Mutating a minibinder against 7-carboxy-7-deazaguanine synthase

An arginine beside a cluster of tyrosines was the most distinctive residue of this site, offering a charged tip, a greasy stem and a backbone oxygen to a partner. It sat on a largely helical face of the target, 7-carboxy-7-deazaguanine synthase from Nitrososphaerota. The structures and binding effects described here were a prediction model's presumably sensible estimates, and none was measured.

Target sequence: MNVRIFEVFTSVEGEGTLCGTKTLFVRLAGCPFSCFYCDTAEALPADSGVEYTLHDAQVLIKESLQEHTYKVNFTGGDPLMQHKSVALLAEYVQRQGVHTYLESSCFDSKRFSHVLPYFDYIKIEFKTPDSEFVRSNDYGTMYESTMQCLTNSVRADKTTYIKVVVSRRTTPEYMQRLVQDIYDVAAPNEISGFVIQPTYGVEEPSLESLLRMYDVIHSRYADVRIIPQLHKYLGAP

Starting binder sequence: METPEEGFERVRRALRSMGPEVRKFYRSLEPEEAEGFLELLSAGGSEEDIAELMRLTDSPRFRATLDRKRRAHRR

Folding the sequences together gives this model.
């Protein structure tokens, strides 16, 4: 079994509720989307990166781990594009005594369920309708899948946080509808946080808009934060 | 062709259509069962389909019935 890996590197976690942790990033090739705000567009093609056997990928990860690495992030593209290999690599990482963290849009709930047993931390990212999937009109299927992945993650008692990337296009009205739907399937005590992530360098939202969306989410989830991509301010790659 | 907003609202309507009893049942399902159940709701599964599924207490029978109903709504 082979896996295509775009890059492997240690840095600081710059996003979400675990920001500031020493993290090994494993960026998988492939993503079904081309969102206008994506900052890793080089990894979107399924044929990007380098092909490894599973064994060689395990060696690469092992040799890249540093003293006191808190977690290994499986990211990409979207790691669910290679879900079978990712499951085996995540299991390997757990056997090394290191936490596993999944970064995915959760576009496919069956693939998500396949990897879920091998992850300690789950980021559920809800993409808004304004994310500009390249001429894709299958948003409803993705939204359904993301909701199912959220449900599955919280039922499995995983440490699950919710992230929404917001731009100038994102409205409080969309957020109100999204939060209502999320509240129906995940109680506040079933998630570890709700994160608003403003876009960086493209169609950045105003502070006023961010605070309005914060208030919408806070009505249901008191543990809501606006967290930019902190690694961009640290000069980390 | 369904726009992103139309897709968003279609799935929202399915989620909002669950009354308290259906939602309690949905939350009691195993992850794979819950996934199929929500897909059936989004595909327009009838109140009668949902009621039949909610009466099944045997997981293999529930899954087989759910799969049959999902296939019927894809056609």
């Amino acid at each position: 079994m082979n896996v295509r890996i775009f890059e492997v590197f240690t840095s600081v976690e710059g996003e979400g509720t675990l920001c500031g942790t020493k993290t090994l990033f494993v960026r998988l090739a492939g993503c079904p989307f081309s969102c206008f705000y994506c900052d890793t567009a080089e990894a979107l093609p399924a044929d990007s990166g380098v092909e490894y056997t599973l064994h060689d990928a395990q060696v690469l990860i092992k040799e890249s781990l540093q003293e006191h690495t808190y977690k290994v992030n499986f990211t990409g593209g979207d790691p669910l594009m290679q879900h079978k290999s990712v499951a085996l690599l995540a299991e390997y990482v757990q056997r090394q005594g290191v936490h596993t963290y999944l970064e995915s849009s959760c576009f496919d709930s069956k693939r998500f369920s396949h990897v879920l047993p091998y992850f300690d931390y789950i980021k559920i990212e809800f993409k808004t309708p304004d994310s500009e999937f390249v001429r894709s009109n299958d948003y409803g299927t993705m939204y359904e899948s993301t909701m199912q992945c959220l449900t599955n993650s919280v039922r499995a008692d995983k440490t699950t946080y919710i992230k929404v990337v917001v731009s100038r296009r994102t409205t409080p009205e969309y957020m109100q509808r999204l939060v209502q739907d999320i509240y129906d399937v995940a109680a506040p005590n079933e998630i570890s946080g709700f994160v608003i992530q403003p876009t960086y360098g493209v169609e950045e939202p105003s502070l006023e808009s961010l605070l309005r969306m914060y208030d919408v989410i806070h009505s249901r989830y008191a543990d809501v934060r606006i967290i930019p991509q902190l690694h961009k301010y640290l000069g980390a790659p | 062709m369904e726009t992103p907003e139309e897709g968003f609202e279609r799935v929202r309507r399915a989620l909002r259509s669950m009354g308290p009893e259906v939602r309690k049942f949905y939350r009691s399902l195993e992850p794979e069962e819950a996934e199929g159940f929500l897909e059936l709701l989004s595909a327009g599964g009838s109140e009668e389909d949902i009621a039949e599924l909610m009466r099944l207490t045997d997981s293999p029978r529930f899954r087989a019935t759910l799969d049959r109903k999902r296939r019927a709504h894809r056609r």

The binder had 75 residues, so all residues numbered above 100 belong to the target. In the binder's first helix, Glu5, Glu9 and Arg12 met that arginine, Arg177, while Phe8 lay among Tyr139, Tyr143 and Tyr174. The second helix reached Thr151 and Asp184, and the third lay along Glu144 and Gln148. Each mutant was compared with the parent sequence, meaning the best design up to that point.

The first mutant combined L29G and E30K in the loop between the second and third helices. The backbone of Leu29 had hydrogen-bonded to the target's Arg155, which Glu30 only grazed. The calculation disfavored the pair, and the parent sequence stayed. No reliable placement emerged for the mutant. Glycine may have loosened the loop, or lysine may have been repelled by Arg155.

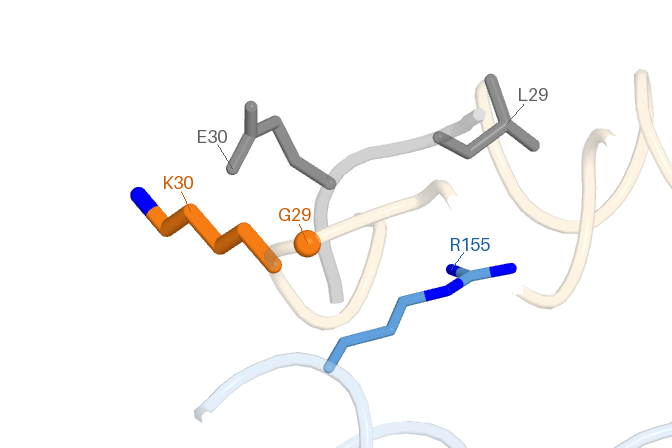
L29G and E30K overlaid on the parent's pose near Arg155, with old side chains in gray, new ones in orange and target residues in blue. Throughout, dashed lines are the polar contacts of just the one model drawn; the text goes by what most predictions agree on, which may be fewer bonds.

E35A and E39Q removed two negative charges from the third helix. Glu35 had hydrogen-bonded to the target's Ser109 and the backbone of Lys110 and rested against Gln148, while the backbone of Glu39 had bonded to Glu144. This mutant was favored by the calculation and became the parent sequence. Ala35 kept only the Gln148 contact, and Gln39 lay against Glu144. Elsewhere, the binder's Tyr26 settled against Gln148, Ser42 gained a hydrogen bond to Glu144, and Glu5 let go of Tyr174. Less negative charge near Glu144 plausibly helped, though neither mutation was tested alone.

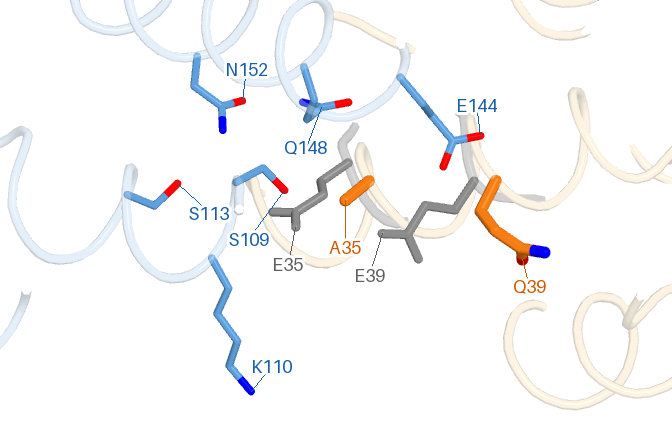
E35A and E39Q, with target residues including Ser109, Lys110, Glu144 and Gln148.

Y26N and P31Q changed the second and third helices, respectively. Tyr26 had hydrogen-bonded to the target's Gln148 and lain against both it and Thr151, while Pro31 had touched Asn152. The calculation strongly disfavored this mutant. Its position on the target was uncertain. Asparagine was probably too short to stand in for the tyrosine, but losing proline near the start of a helix could also have mattered.

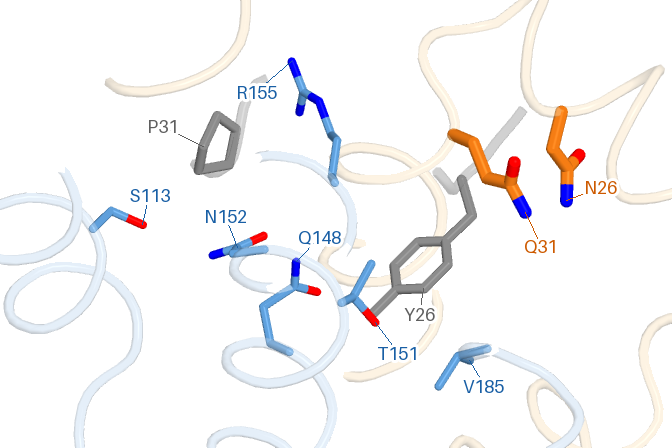
Y26N and P31Q overlaid on the parent's pose, with target residues including Gln148, Thr151 and Asn152.

F8H was paired with P31E. The ring of Phe8 had been surrounded by the target's Pro129, Tyr139, Tyr143, Tyr174 and Arg177, and Pro31 had rested on Asn152. Together the mutations were heavily disfavored, and no dependable complex was predicted. Histidine is smaller and more polar than phenylalanine and may have suited the aromatic pocket poorly, although its effect could not be separated from that of P31E.

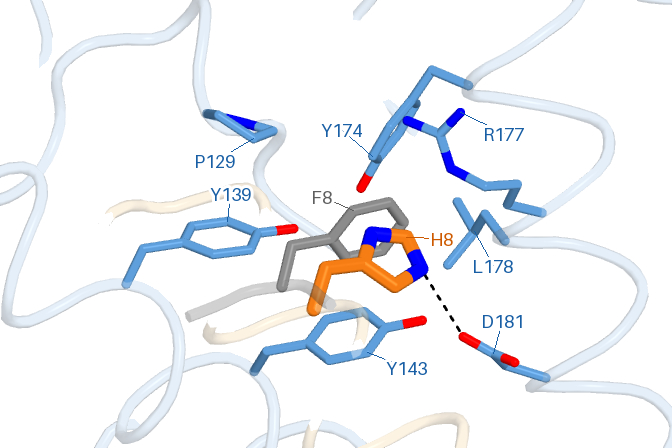
F8H among target residues including Pro129, Tyr139, Tyr143, Tyr174 and Arg177.

S42T in the third helix came with R71A in the fifth. Ser42 had hydrogen-bonded to the target's Glu144, whereas Arg71 had made no lasting contact. The calculation favored the mutant, and both mutations were carried forward. Thr42 preserved the hydrogen bond and also pressed against Glu144, Ala71 stayed out of the interface, and Met1 lost its contact with Asn137. Threonine's extra methyl group may have improved the fit while leaving the hydroxyl available, though an indirect contribution from R71A remained possible.

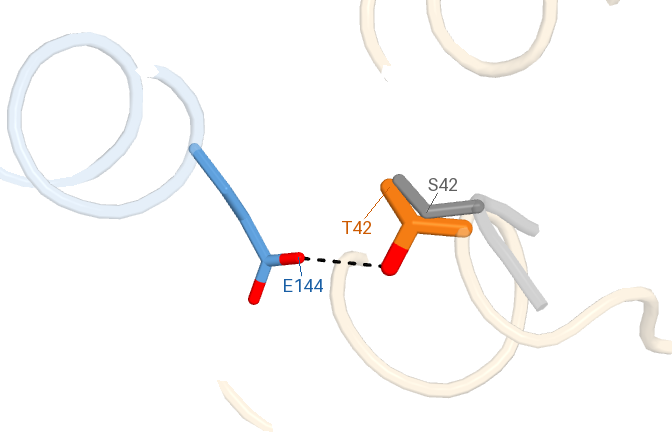
S42T beside the target's Glu144.

A34S was a single mutation in the third helix, where Ala34 had only brushed the target's Gln148. It was strongly favored by the calculation and joined the parent sequence. Ser34 formed a hydrogen bond to Gln148, and the backbone of the binder's Ser28 gained one to Arg155. Here the credit belonged to one change. The added hydroxyl seems to have reached a nearby polar partner while demanding very little extra room.

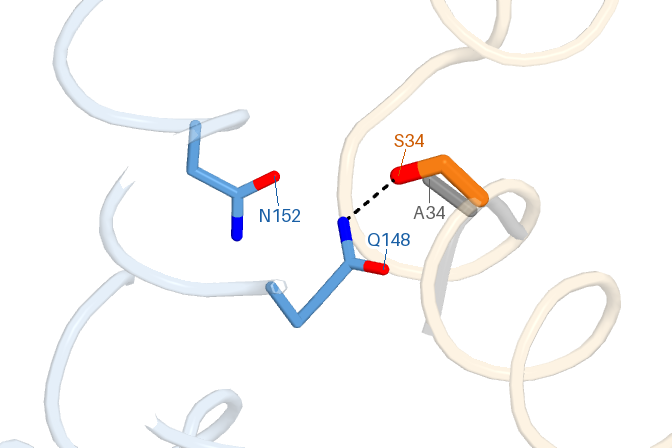
A34S with the target's Gln148 and Asn152.

Y26R was combined with T42S, a return to serine. Tyr26 by then lay against the target's Gln148 and Thr151 and hydrogen-bonded to both, and Thr42 held Glu144. This combination was disfavored by a wide margin. Neither new residue kept a stable contact. The binder's Arg23 also lost its salt bridge to Asp184, Arg27 left Val185, and Phe8 left Pro129. Since serine at position 42 had bonded to Glu144 in an earlier parent, suspicion fell more on the flexible, charged arginine that replaced the flat ring.

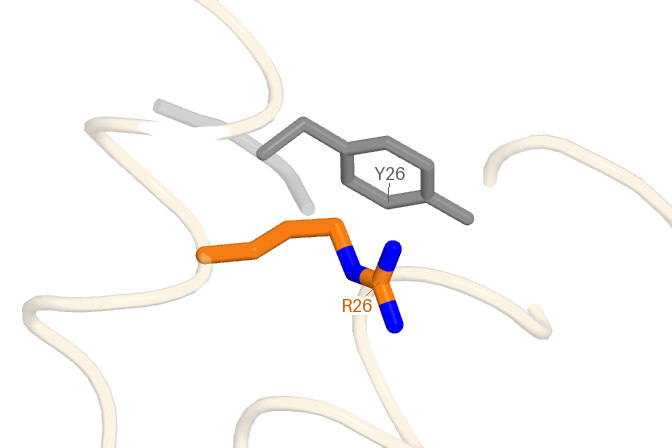
Y26R, with the parent binder overlaid on the mutant's pose and no target residue near enough to draw.

F8I and E30H altered the first helix and the loop after the second. Phe8 had filled the target's tyrosine pocket, and Glu30 in this parent formed a salt bridge with Arg155. The calculation disfavored the mutant. Ile8 touched Tyr139 and Tyr143 but no longer Pro129, Tyr174 or Arg177, and His30 scarcely reached Arg155. The binder's Arg12 lost its hydrogen bonds to Gln180 and the Arg177 backbone and sat near the like charge of Arg177. New contacts from Glu2 to Asn137 and from Leu15 to Val185 apparently did not make up for a partly filled pocket and the missing polar links.

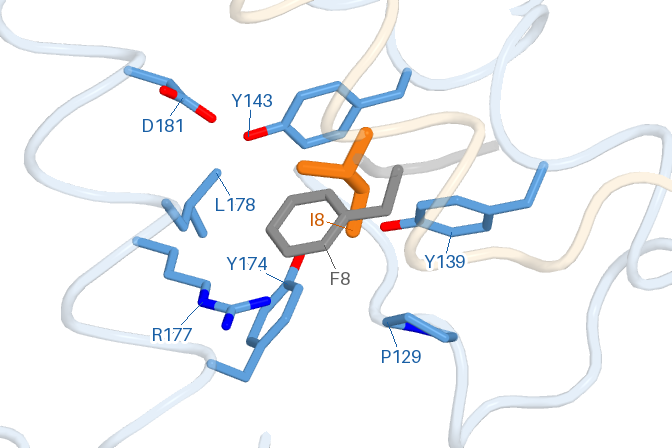
F8I with target residues including Pro129, Tyr139, Tyr143, Tyr174 and Arg177.

F8W and E9S changed neighbors in the first helix. Phe8 had lain against the target's tyrosines, Pro129 and Arg177, and Glu9 had formed a salt bridge with that arginine. The pair was strongly disfavored by the calculation, which could not settle on a bound arrangement. Tryptophan may have been too bulky for the pocket, and serine could not supply the lost negative charge.

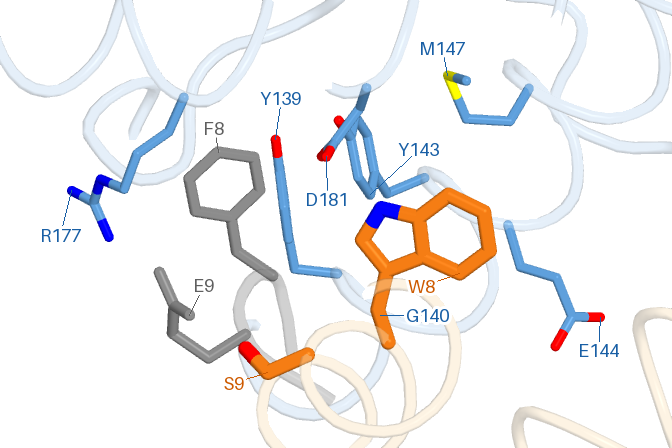
F8W and E9S overlaid on the parent's pose, with target residues including Tyr139, Tyr143 and Arg177.

M1H and E5Q lay near the binder's amino terminus. Met1 was again resting on the target's Asn137 in this parent, and Glu5 made a salt bridge with Arg177. The calculation heavily disfavored these mutations. His1 made only glancing contact with Asn137, as did Gln5 with Pro129. Arg12 lost its bond to the Arg177 backbone and came close to that residue's positive charge, although Ser34 gained a hydrogen bond to Asn152 and the Ala35 backbone gained one to Gln148. One reading was that Glu5 had helped offset the charge of the neighboring arginines, but M1H may have shared the blame.

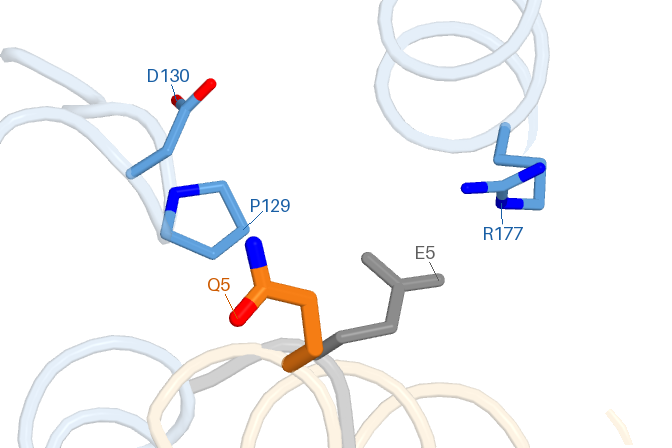
E5Q with the target's Pro129, Asp130 and Arg177.

M1Y and L29E both fell in loops. Met1 had touched the target's Asn137, and Leu29 had bonded to Arg155 through its backbone. The mutant was strongly disfavored and could not be placed with any certainty. The contacts did not explain this well, because glutamate could in principle make the same backbone bond. Leucine may instead have supported the shape of the binder's own loop.

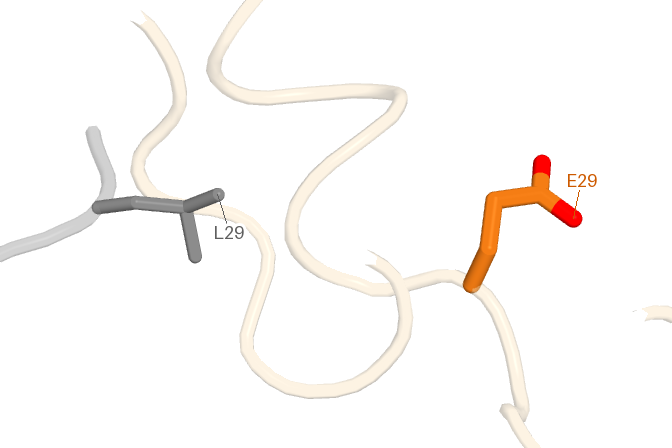
L29E overlaid on the parent's pose, with no target residue near enough to draw.

F8L and V11L put leucines on successive turns of the first helix. Phe8 had occupied the tyrosine pocket, while Val11 had sat against the target's Gly140, Tyr143 and Glu144. By a large margin, the calculation disfavored the pair. It gave no trustworthy complex to inspect. Leucine may have lacked the reach and flat face of the ring at position 8, while being too large for the close approach to Gly140 at position 11.

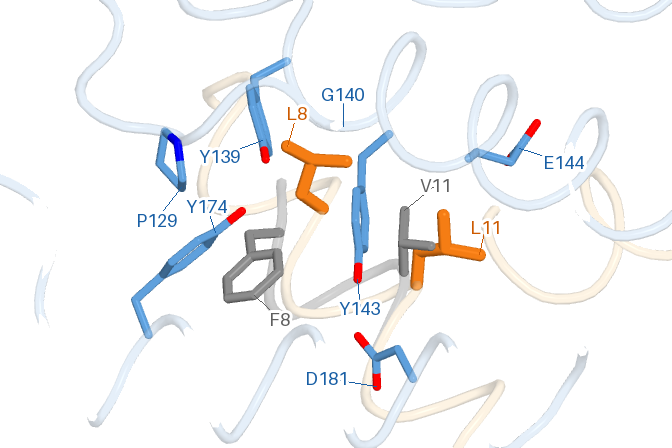
F8L and V11L overlaid on the parent's pose, with target residues including Tyr139, Gly140, Tyr143 and Glu144.

P4A and E5R changed the beginning of the first helix. Pro4 had nestled against the target's Pro129, Ser136 and Tyr139, and Glu5 had paired with Arg177. This mutant was sharply disfavored by the calculation, and its binding mode was unresolved. Reversing the charge probably turned attraction to Arg177 into repulsion, while alanine offered less surface than the proline ring.

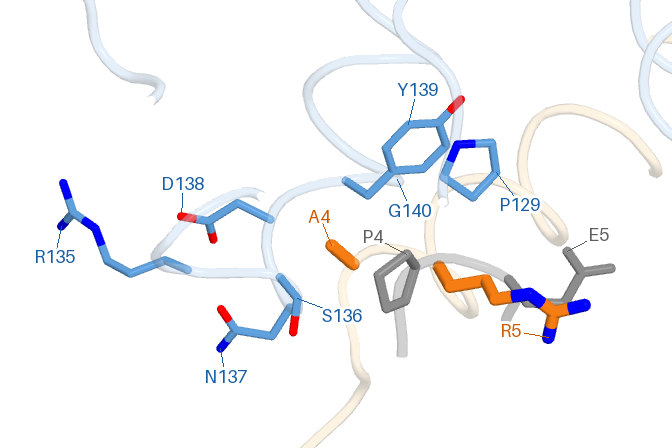
P4A and E5R overlaid on the parent's pose, with target residues including Pro129, Ser136 and Tyr139.

E2V accompanied Y26A. Glu2, in the terminal loop, had only skimmed the target's Ser136, Asn137 and Gly140, whereas Tyr26 had supplied packing and hydrogen bonds to Gln148 and Thr151. The calculation strongly disfavored the combination and found no convincing placement. Removal of the tyrosine seemed the likelier cause, in keeping with the asparagine and arginine mutants, although each of these also carried a second mutation.

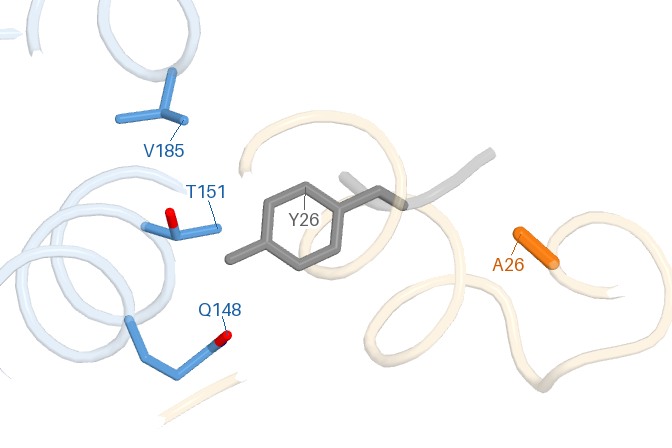
Y26A overlaid on the parent's pose, with the target's Gln148, Thr151 and Val185.

F8G was made with A35S. Phe8 had reached from the first helix into the target's tyrosine cluster, and Ala35 in the third had touched Gln148. The mutant was heavily disfavored by the calculation, with no reliable bound structure. Glycine would be expected to empty the pocket and destabilize the helix, and any separate effect of Ser35 was hidden.

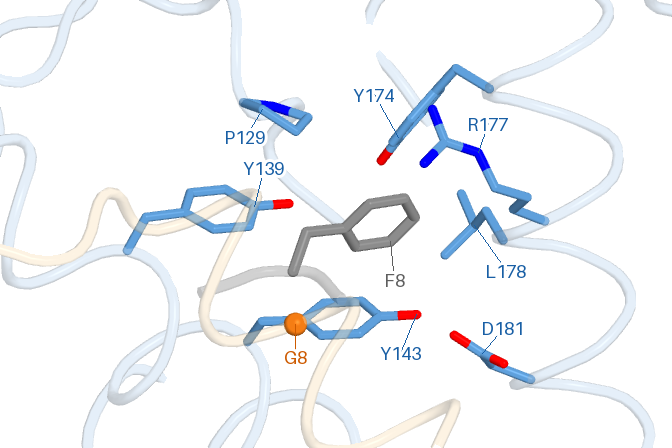
F8G overlaid on the parent's pose, with target residues including Tyr139, Tyr143, Tyr174 and Arg177.

The best design overall was the parent sequence established by A34S, which also carried E35A, E39Q, S42T and R71A. The calculation strongly favored it over the starting binder and predicted its interface with confidence.

Final binder sequence: METPEEGFERVRRALRSMGPEVRKFYRSLEPEESAGFLQLLTAGGSEEDIAELMRLTDSPRFRATLDRKRAAHRR

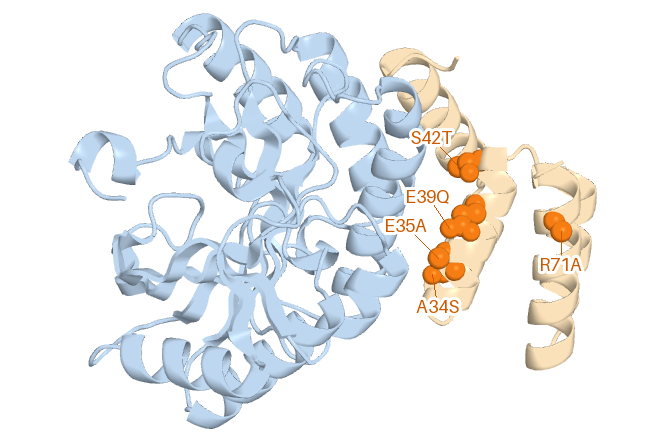
The final complex, with the target in pale blue, the binder in pale orange and the side chains that differ from the start as orange spheres.

On this target, the predictions favored a first helix with phenylalanine at position 8 among Tyr139, Tyr143 and Tyr174, flanked by compact Pro4 and Val11. They favored keeping acidic residues at binder positions 5 and 9 to meet Arg177, in a design where Arg12 also paired with Asp181 and Arg23 with Asp184. Farther along, they favored tyrosine at 26 against Gln148 and Thr151, and a loop with Leu29 and Glu30 beside Arg155. The third helix did best with small hydroxyl-bearing side chains, serine at 34 for Gln148 and threonine at 42 for Glu144, and with neutral residues at 35 and 39.

The changes predicted to be worth avoiding were smaller, larger or more polar replacements for Phe8, loss of Tyr26 or the prolines at 4 and 31, and removal or reversal of the negative charges facing the target's arginines. Only A34S was tested alone, so the other preferences remained inferences from paired mutations and modelled contacts.